Changing a minibinder against a nuclear transport factor 2 family protein

A tryptophan flanked by an arginine and a leucine sits in a loop of the target, a nuclear transport factor 2 family protein from Dokdonella. This loop and a nearby helix form most of the site for a 76-residue, three-helix minibinder. All structures and outcomes here are computed, not measured.

Target sequence: MAFVLLSTLAACARVPDAKAIRSTIQAMAAAAEARRTGEVLDHVAADFTGNGGEFDRSALERLLRARVLAAQSLGVSIGDVEVELDGSRAIARFDVTLTDGSGRWLPDRRAVLRMTTGWRREGRGWLCYNANWAQR

Starting binder: MSEEEKEEALEMYEEFEPEMLEAIKKDYGPLVKELYEIIRKLFEKFERTGSPNVAWEASIYADAFERAVKLAKASQ

Here is the predicted structure of the unmutated complex.
């Protein structure tokens, strides 16, 4: 009786890894839209690197805070997320559609970024340790 | 990024730089100066690399710069 209940509770508490990563990506998108910089960074590893090492966690933080200062209304929509799992690591690939009302330097008011992101399990969650993106 | 898109981004910077320098001359504070230096370095990097990621990054800081100037003017 007791060991069956414990096994059942453990199984019911687990979120499948691919779903957990997709949920994390959606949470980060929502936090970015809401200008909650700290909530975005909560899912980013301390050793995060982006775009071939030219971008780190503190550069990401500065960029997010600059967007808050700019006070732009920004829509963030996540396309279909393809997840490839490998044990405690994963790769997630997806498009991000950005819509804004007044970007001065973007060639148009809507941009699509192709994201390739690297993830590792840390505790019960997943942290992004690497990302590469390009405008589509 | 297409060569046409690169040239358009460079032209936008060339048009924006005098506006930034005018704001610097008016001394709207250290945040405005800091944002200018970030933008300048990003456009130097864009000239070398042609990277659309660099242009996108610069665009966010450019918008932040304009907002910082507006806020500084409003506080006078």
């Amino acid at each position: 009786m007791a060991f069956v209940l414990l096994s059942t509770l453990a199984a019911c508490a687990r979120v499948p890894d691919a779903k957990a990563i997709r949920s994390t990506i959606q949470a980060m998108a929502a936090a970015a839209e809401a200008r909650r910089t700290g909530e975005v960074l909560d899912h980013v590893a301390a050793d995060f690197t982006g775009n071939g090492g030219e971008f780190d966690r503190s550069a990401l933080e500065r960029l997010l805070r600059a967007r808050v200062l700019a006070a732009q209304s920004l829509g963030v929509s996540i396309g279909d997320v393809e997840v490839e799992l490998d044990g405690s690591r994963a790769i997630a690939r997806f498009d991000v559609t950005l819509t804004d009302g007044s970007g001065r330097w973007l060639p148009d008011r809507r941009a699509v970024l192709r994201m390739t992101t690297g993830w590792r399990r840390e505790g019960r969650g997943w942290l992004c340790y690497n990302a590469n993106w390009a405008q589509r | 990024m297409s060569e046409e898109e690169k040239e358009e981004a460079l032209e936008m910077y060339e048009e924006f730089e005098p506006e930034m320098l005018e704001a610097i001359k008016k001394d709207y504070g250290p945040l405005v100066k800091e944002l200018y230096e970030i933008i300048r370095k990003l456009f130097e990097k864009f000239e070398r690399t042609g990277s659309p990621n660099v242009a996108w990054e610069a665009s966010i800081y450019a918008d932040a710069f304009e907002r910082a100037v507006k806020l500084a003017k409003a506080s006078q």

At the outset, binder helix 3 lies against both the target helix and the loop, while helix 1 helps surround the target's Trp105. Every change is in the binder, and each mutant is compared with the parent sequence, the best design up to that point.

Mutant 1. M12F/A64Q/A68L is predicted to bind the target worse. In the parent, Met12 of helix 1 rests on target Trp105. On helix 3, Ala64 fits against target Ala66 and Leu69, and Ala68 grazes that leucine. The mutant has no reliable placement, so its contacts are unknown. Larger side chains at the alanine positions may crowd the target helix.

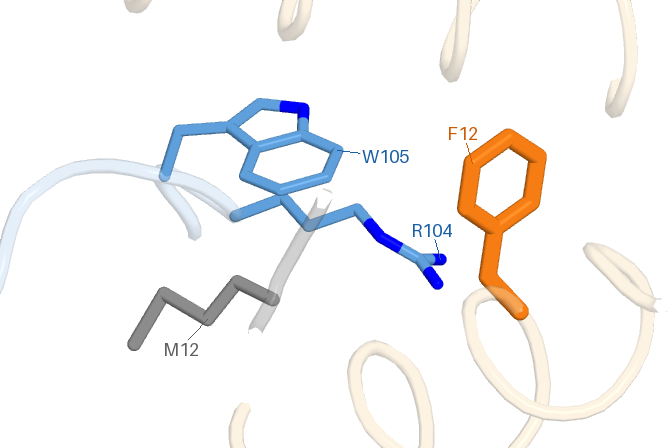
M12F laid onto the parent's pose near target Arg104 and Trp105, with the old side chain gray, the new one orange and target residues blue. Dashes in these pictures mark polar contacts in a single prediction; the text goes by what most predictions agree on, which may be fewer bonds.

Mutant 2. With S59I/A62L/A64M in place, the modelled binding is much weaker. All three are small helix 3 residues in the parent: Ser59 meets target Leu106, Ala62 meets target Trp105, and Ala64 faces the target helix. No dependable pose emerges. Added hydrophobic bulk plausibly holds apart surfaces that already fit closely.

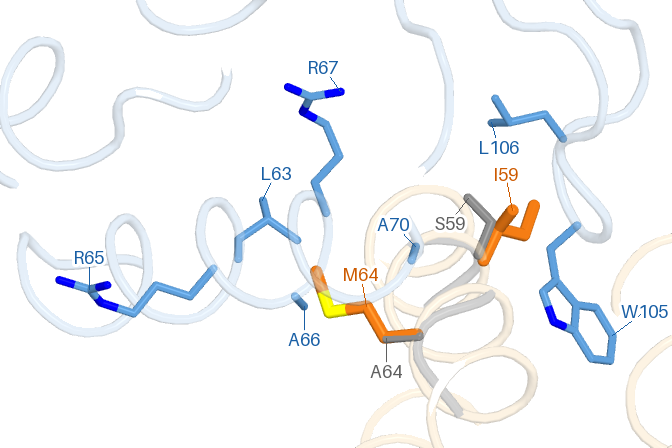
A64M and S59I laid onto the parent's pose, with target Ala66, Arg67, Trp105 and Leu106.

Mutant 3. Modelled with the target, Y61I/A62E appears a far weaker binder. The parent's Tyr61 lies across target Arg62, Leu63 and Ala66 and hydrogen-bonds to that leucine's backbone. Isoleucine has neither the ring nor the hydroxyl, and Glu62 would bring a charge beside target Trp105. Either could explain why the complex cannot be placed with confidence.

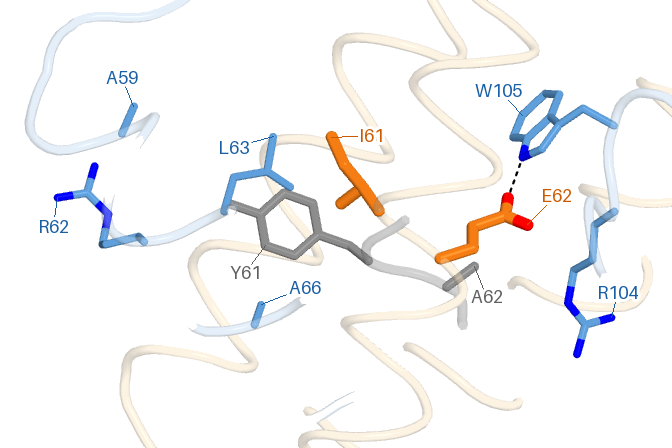
Y61I and A62E, with target Arg62, Leu63, Ala66 and Trp105.

Mutant 4. M12R/E57Q is expected to benefit binding, and it becomes the parent sequence. Arg12 keeps methionine's contact with target Trp105 and adds a polar tip. On helix 3, Glu57 only brushes target Phe55 and Leu63, whereas Gln57 settles onto Leu63, perhaps because a neutral amide suits that nonpolar patch. Binder Ala9 also reaches target Trp105, and binder Pro52 reaches target Gln135.

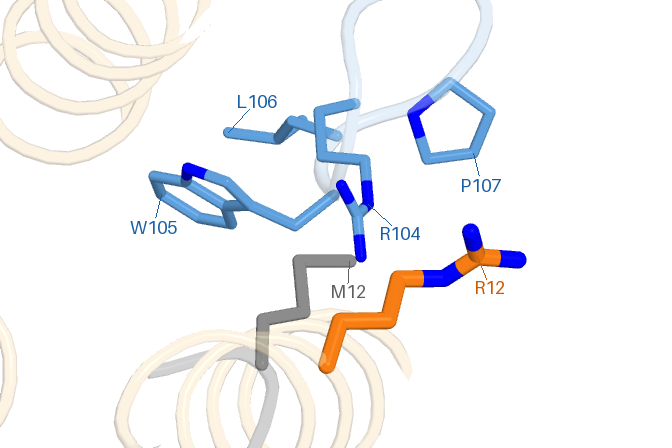
M12R beside the target loop from Arg104 to Pro107.

Mutant 5. For Y13F/P52K/E66I, the prediction is better binding, and all three changes carry forward. Tyr13 has no steady contact in the current parent, but Phe13 packs against target Trp105. Lys52, at the start of helix 3, keeps the contact with target Gln135 and adds a salt bridge to target Asp108. Ile66 trades glutamate's salt bridge with target Arg104 for packing on that arginine and Trp105. Binder Ala9 and Phe43 leave the tryptophan, while binder Asp63 gains a hydrogen bond to it. Helix 1 now sets Glu8 on target Pro107 and Glu5 near the like-charged target Asp108. Both the nonpolar packing and the new charge pair may contribute.

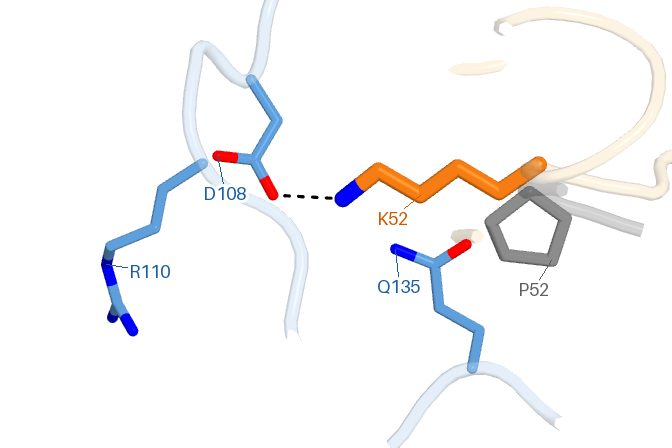
P52K, with target Asp108, Arg110 and Gln135.

Mutant 6. Carrying F13E/I38V, the binder is predicted to hold the target far less well. Glu13 replaces a ring that packs on target Trp105 with a carboxylate, a poor partner for an aromatic face. Val38 shortens a helix 2 residue that only skims target Arg62. Position 13 is the likelier cause, but there is no trustworthy pose to check.

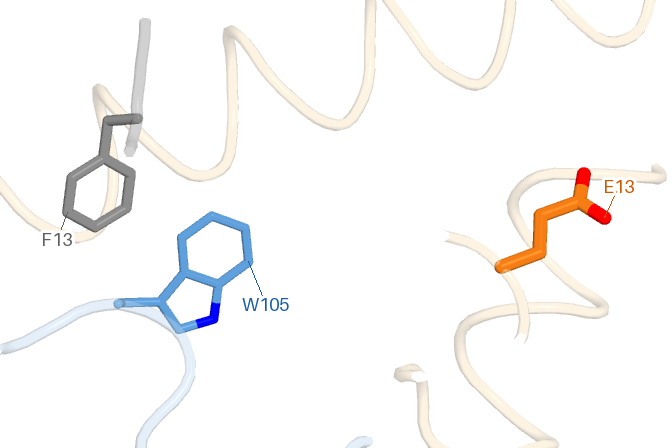
F13E laid onto the parent's pose beside target Trp105.

Mutant 7. The K6Y/E47K/R67K complex models as a stronger one, and this mutant becomes the parent sequence. Position 6 in helix 1 and position 47 in helix 2 make no lasting target contact before or after. Lys67 rests on target Leu69 just as arginine does. The contacts do not explain the gain.

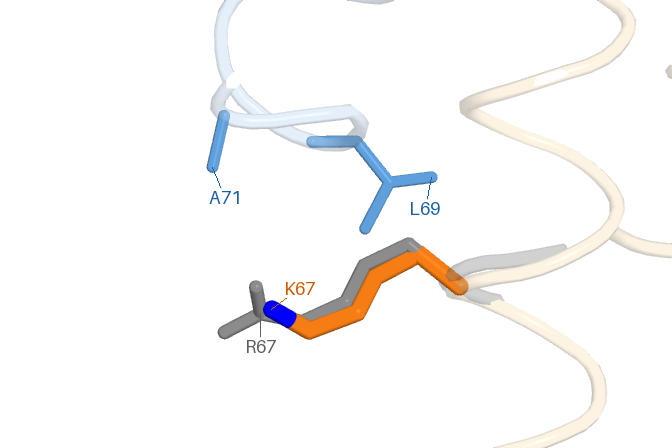
R67K, with target Leu69 and Ala71.

Mutant 8. E15A/Y36K/F43Y is likely, by the computation, to be very detrimental to binding. None of these positions, in helices 1 and 2, holds a steady target contact in either design, yet the binder shifts. Its Trp56 gains target Leu113, but Glu8 leaves target Pro107 and Arg12 loses a hydrogen bond to the backbone of target Gly103. The changes may disturb how the binder's helices support one another.

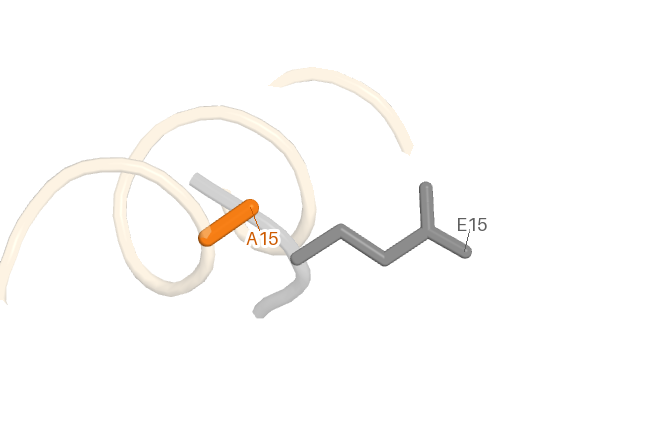
E15A, with the parent laid onto the new pose and no target residue close enough to draw.

Mutant 9. E5D/L35T/K52M comes out with much poorer predicted binding. Asp5 stays on target Pro107 and escapes the close like-charge approach to target Asp108. Thr35, in helix 2, loses leucine's faint touch on target Leu69. Uncharged Met52 gives up lysine's salt bridge to target Asp108 and its hydrogen bond to the backbone of target Arg110, and merely grazes target Leu106 and Gln135. That lost polar anchor is the most evident suspect.

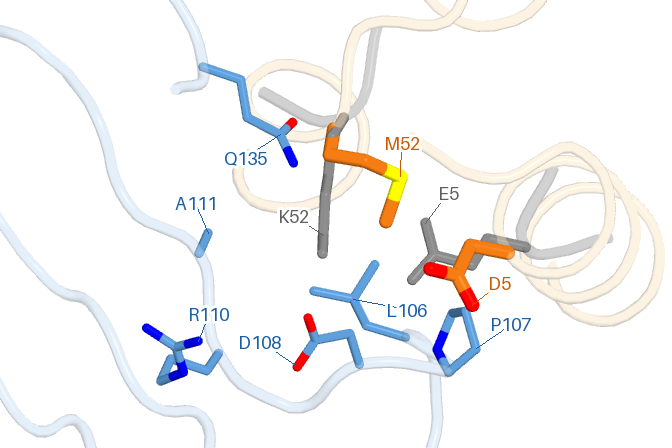
K52M and E5D, with target Pro107, Asp108, Arg110 and Gln135.

Mutant 10. With R12V/F46L/Q57E, the expected affinity falls sharply. Val12 still touches target Trp105 but cannot supply arginine's hydrogen bonds to the backbone of target Gly103 and Arg104. Restoring Glu57 loosens the contact with target Leu63, and position 46 in helix 2 stays off the target. Binder Asn53 also loses its hydrogen bond to target Trp133, and binder Asp63 its salt bridge to target Arg104. These polar losses together could account for the drop.

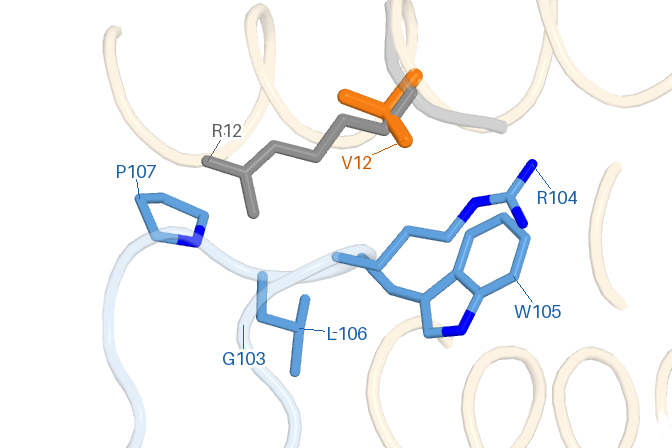
R12V beside target Gly103, Arg104 and Trp105.

Mutant 11. In the model, E5W/E8L/K67V is a weaker binder. Trp5 covers target Leu106 and Pro107 and hydrogen-bonds to target Asp108, while Leu8 keeps glutamate's contact with the proline. Val67 touches target Ala70 as well as Leu69. However, binder Arg12 swaps its backbone bonds at target Gly103 and Arg104 for bonding at Leu106, and binder Lys52 releases the backbone of target Arg110. The extra packing apparently fails to repay this rearrangement.

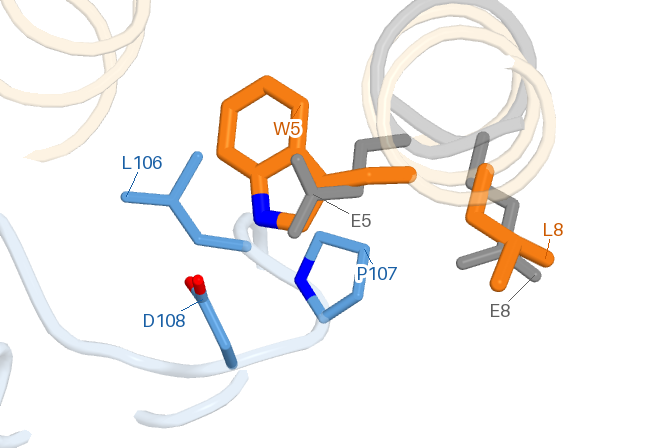
E5W and E8L, with target Leu106, Pro107 and Asp108.

Mutant 12. Y36K/F46L is predicted to harm binding greatly. Neither helix 2 position has a steady target contact before or after, but binder Glu5 and Glu8 both come away from target Pro107. Removing two aromatic rings may alter the bundle that positions helix 1.

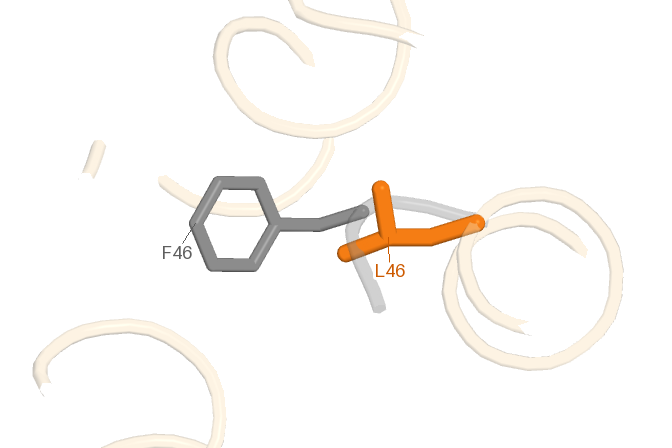
F46L, with no target residue near enough to draw.

Mutant 13. The computed result for E5R/E8S/Q57Y is weaker binding. Arg5 turns the like-charge approach to target Asp108 into a salt bridge, while the short Ser8 loses target Pro107. Tyr57 packs on target Phe55 as well as Leu63 and hydrogen-bonds to target Trp133. Meanwhile binder Lys52 loses its bonds to target Asp108 and Arg110, and binder Asn53 its bond to target Trp133. The new side chains seem to compete for partners already in use.

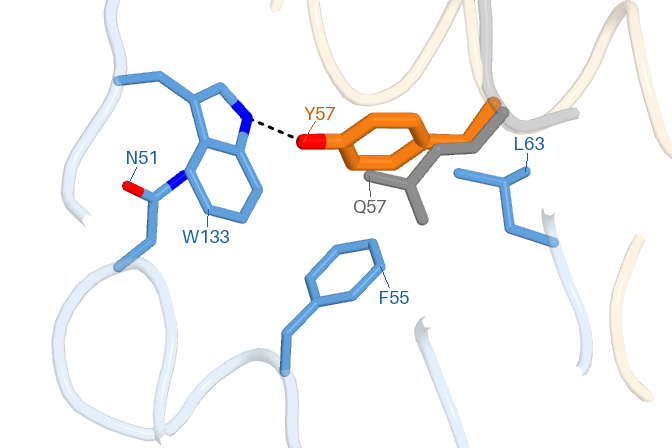
Q57Y, with target Phe55, Leu63 and Trp133.

Mutant 14. Once E5F/N53A/Y61L is introduced, predicted binding is far worse. Phe5 replaces the glutamate on target Pro107. Ala53 removes the helix 3 amide that bonds to target Trp133, and Leu61 removes the tyrosine ring and hydroxyl from the target helix. No credible pose results. As in mutant 3, an aliphatic residue may be unable to stand in for Tyr61, though neither mutant isolates it.

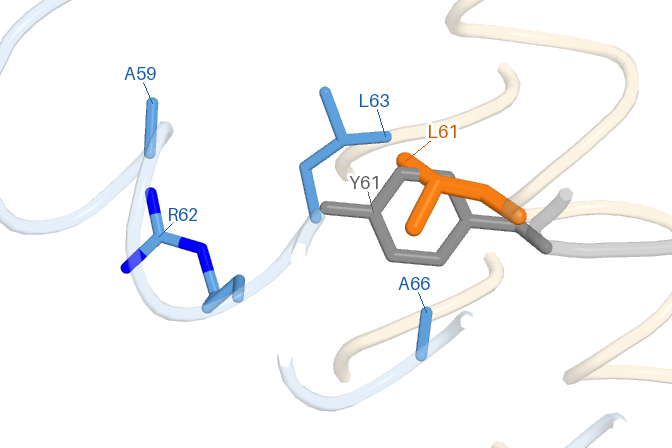
Y61L, with target Ala59, Arg62, Leu63 and Ala66.

Mutant 15. R12K/L35S/K52N models as a much weaker binder. Lys12 keeps target Trp105 and the backbone bond to Arg104 but misses Gly103, perhaps because it lacks arginine's forked tip. Asn52 hydrogen-bonds to target Arg109 in place of lysine's contacts with Asp108, Arg110 and Gln135, and neighbouring binder Asn53 leaves target Trp133. Ser35 loses the light contact with target Leu69. The grip on the loop appears to loosen at both ends.

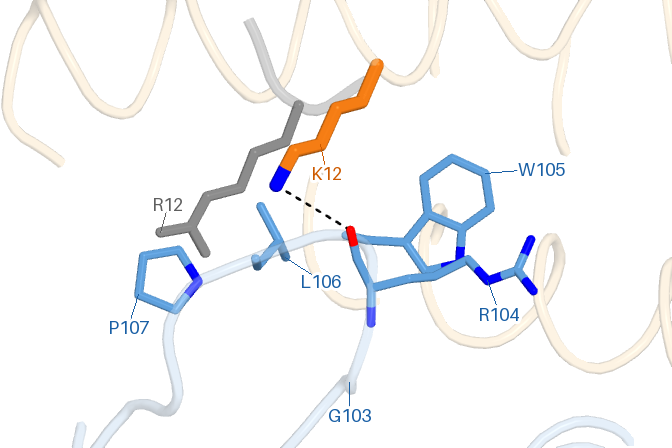
R12K beside target Gly103, Arg104 and Trp105.

Mutant 16. Y36K/S75A is expected to be strongly detrimental to binding. Neither position 36 nor position 75, at the end of helix 3, steadily contacts the target in either design. Still, the pose moves and binder Glu5 and Glu8 lose target Pro107. All three mutants containing Y36K share this loss, which suggests a structural role for Tyr36, although it is never changed alone.

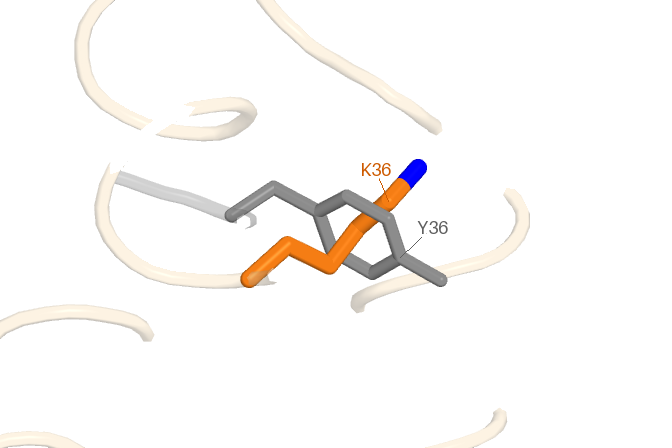
Y36K, with no target residue within drawing range.

The best design overall is mutant 7, which carries K6Y/M12R/Y13F/E47K/P52K/E57Q/E66I/R67K. It is predicted to bind far better than the starting binder, and its interface is modelled with confidence.

Final binder: MSEEEYEEALERFEEFEPEMLEAIKKDYGPLVKELYEIIRKLFEKFKRTGSKNVAWQASIYADAFIKAVKLAKASQ

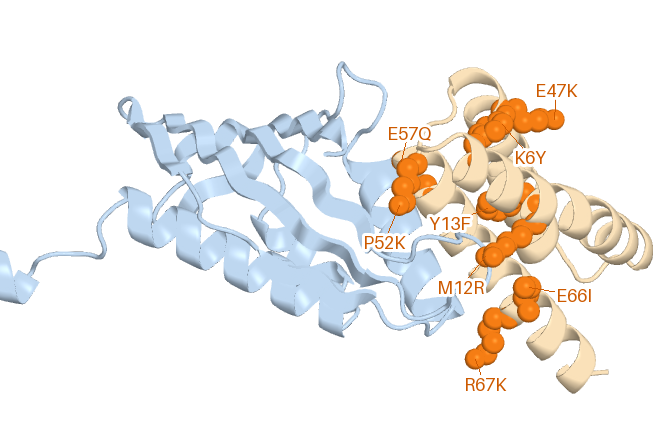
The whole final complex, with the target pale blue, the binder pale orange and side chains that differ from the start as orange spheres.

The predictions favor a largely nonpolar pocket around target Trp105, built from binder Phe13, Phe16, Ile66 and the stem of Arg12, with small residues at 59 and 62. They favor long, positively charged side chains along the loop: Arg12 for the backbone of target Gly103 and Arg104, and Lys52 for target Asp108 and the Arg110 backbone. Binder Asp63 bonds to target Arg104 and Trp105, and binder Asn53 to target Trp133.

Against the target helix, the favored binder residues are a neutral Gln57, a hydrophobic Ile60, an aromatic Tyr61 and a small Ala64. Binder Trp56 packs among target Leu74, Leu98 and Leu106, and binder Lys45 pairs with target Glu54, though neither is varied here.

Since every mutant combines changes, the assignments to single positions remain inferences. The predictions argue against acidic residues at binder positions 13 and 62, bulk at 59, 62 and 64, and new contacts that displace those of Arg12, Lys52 or Asn53. They also favor keeping the helix 2 aromatics, especially Tyr36, even though it makes no steady contact with the target.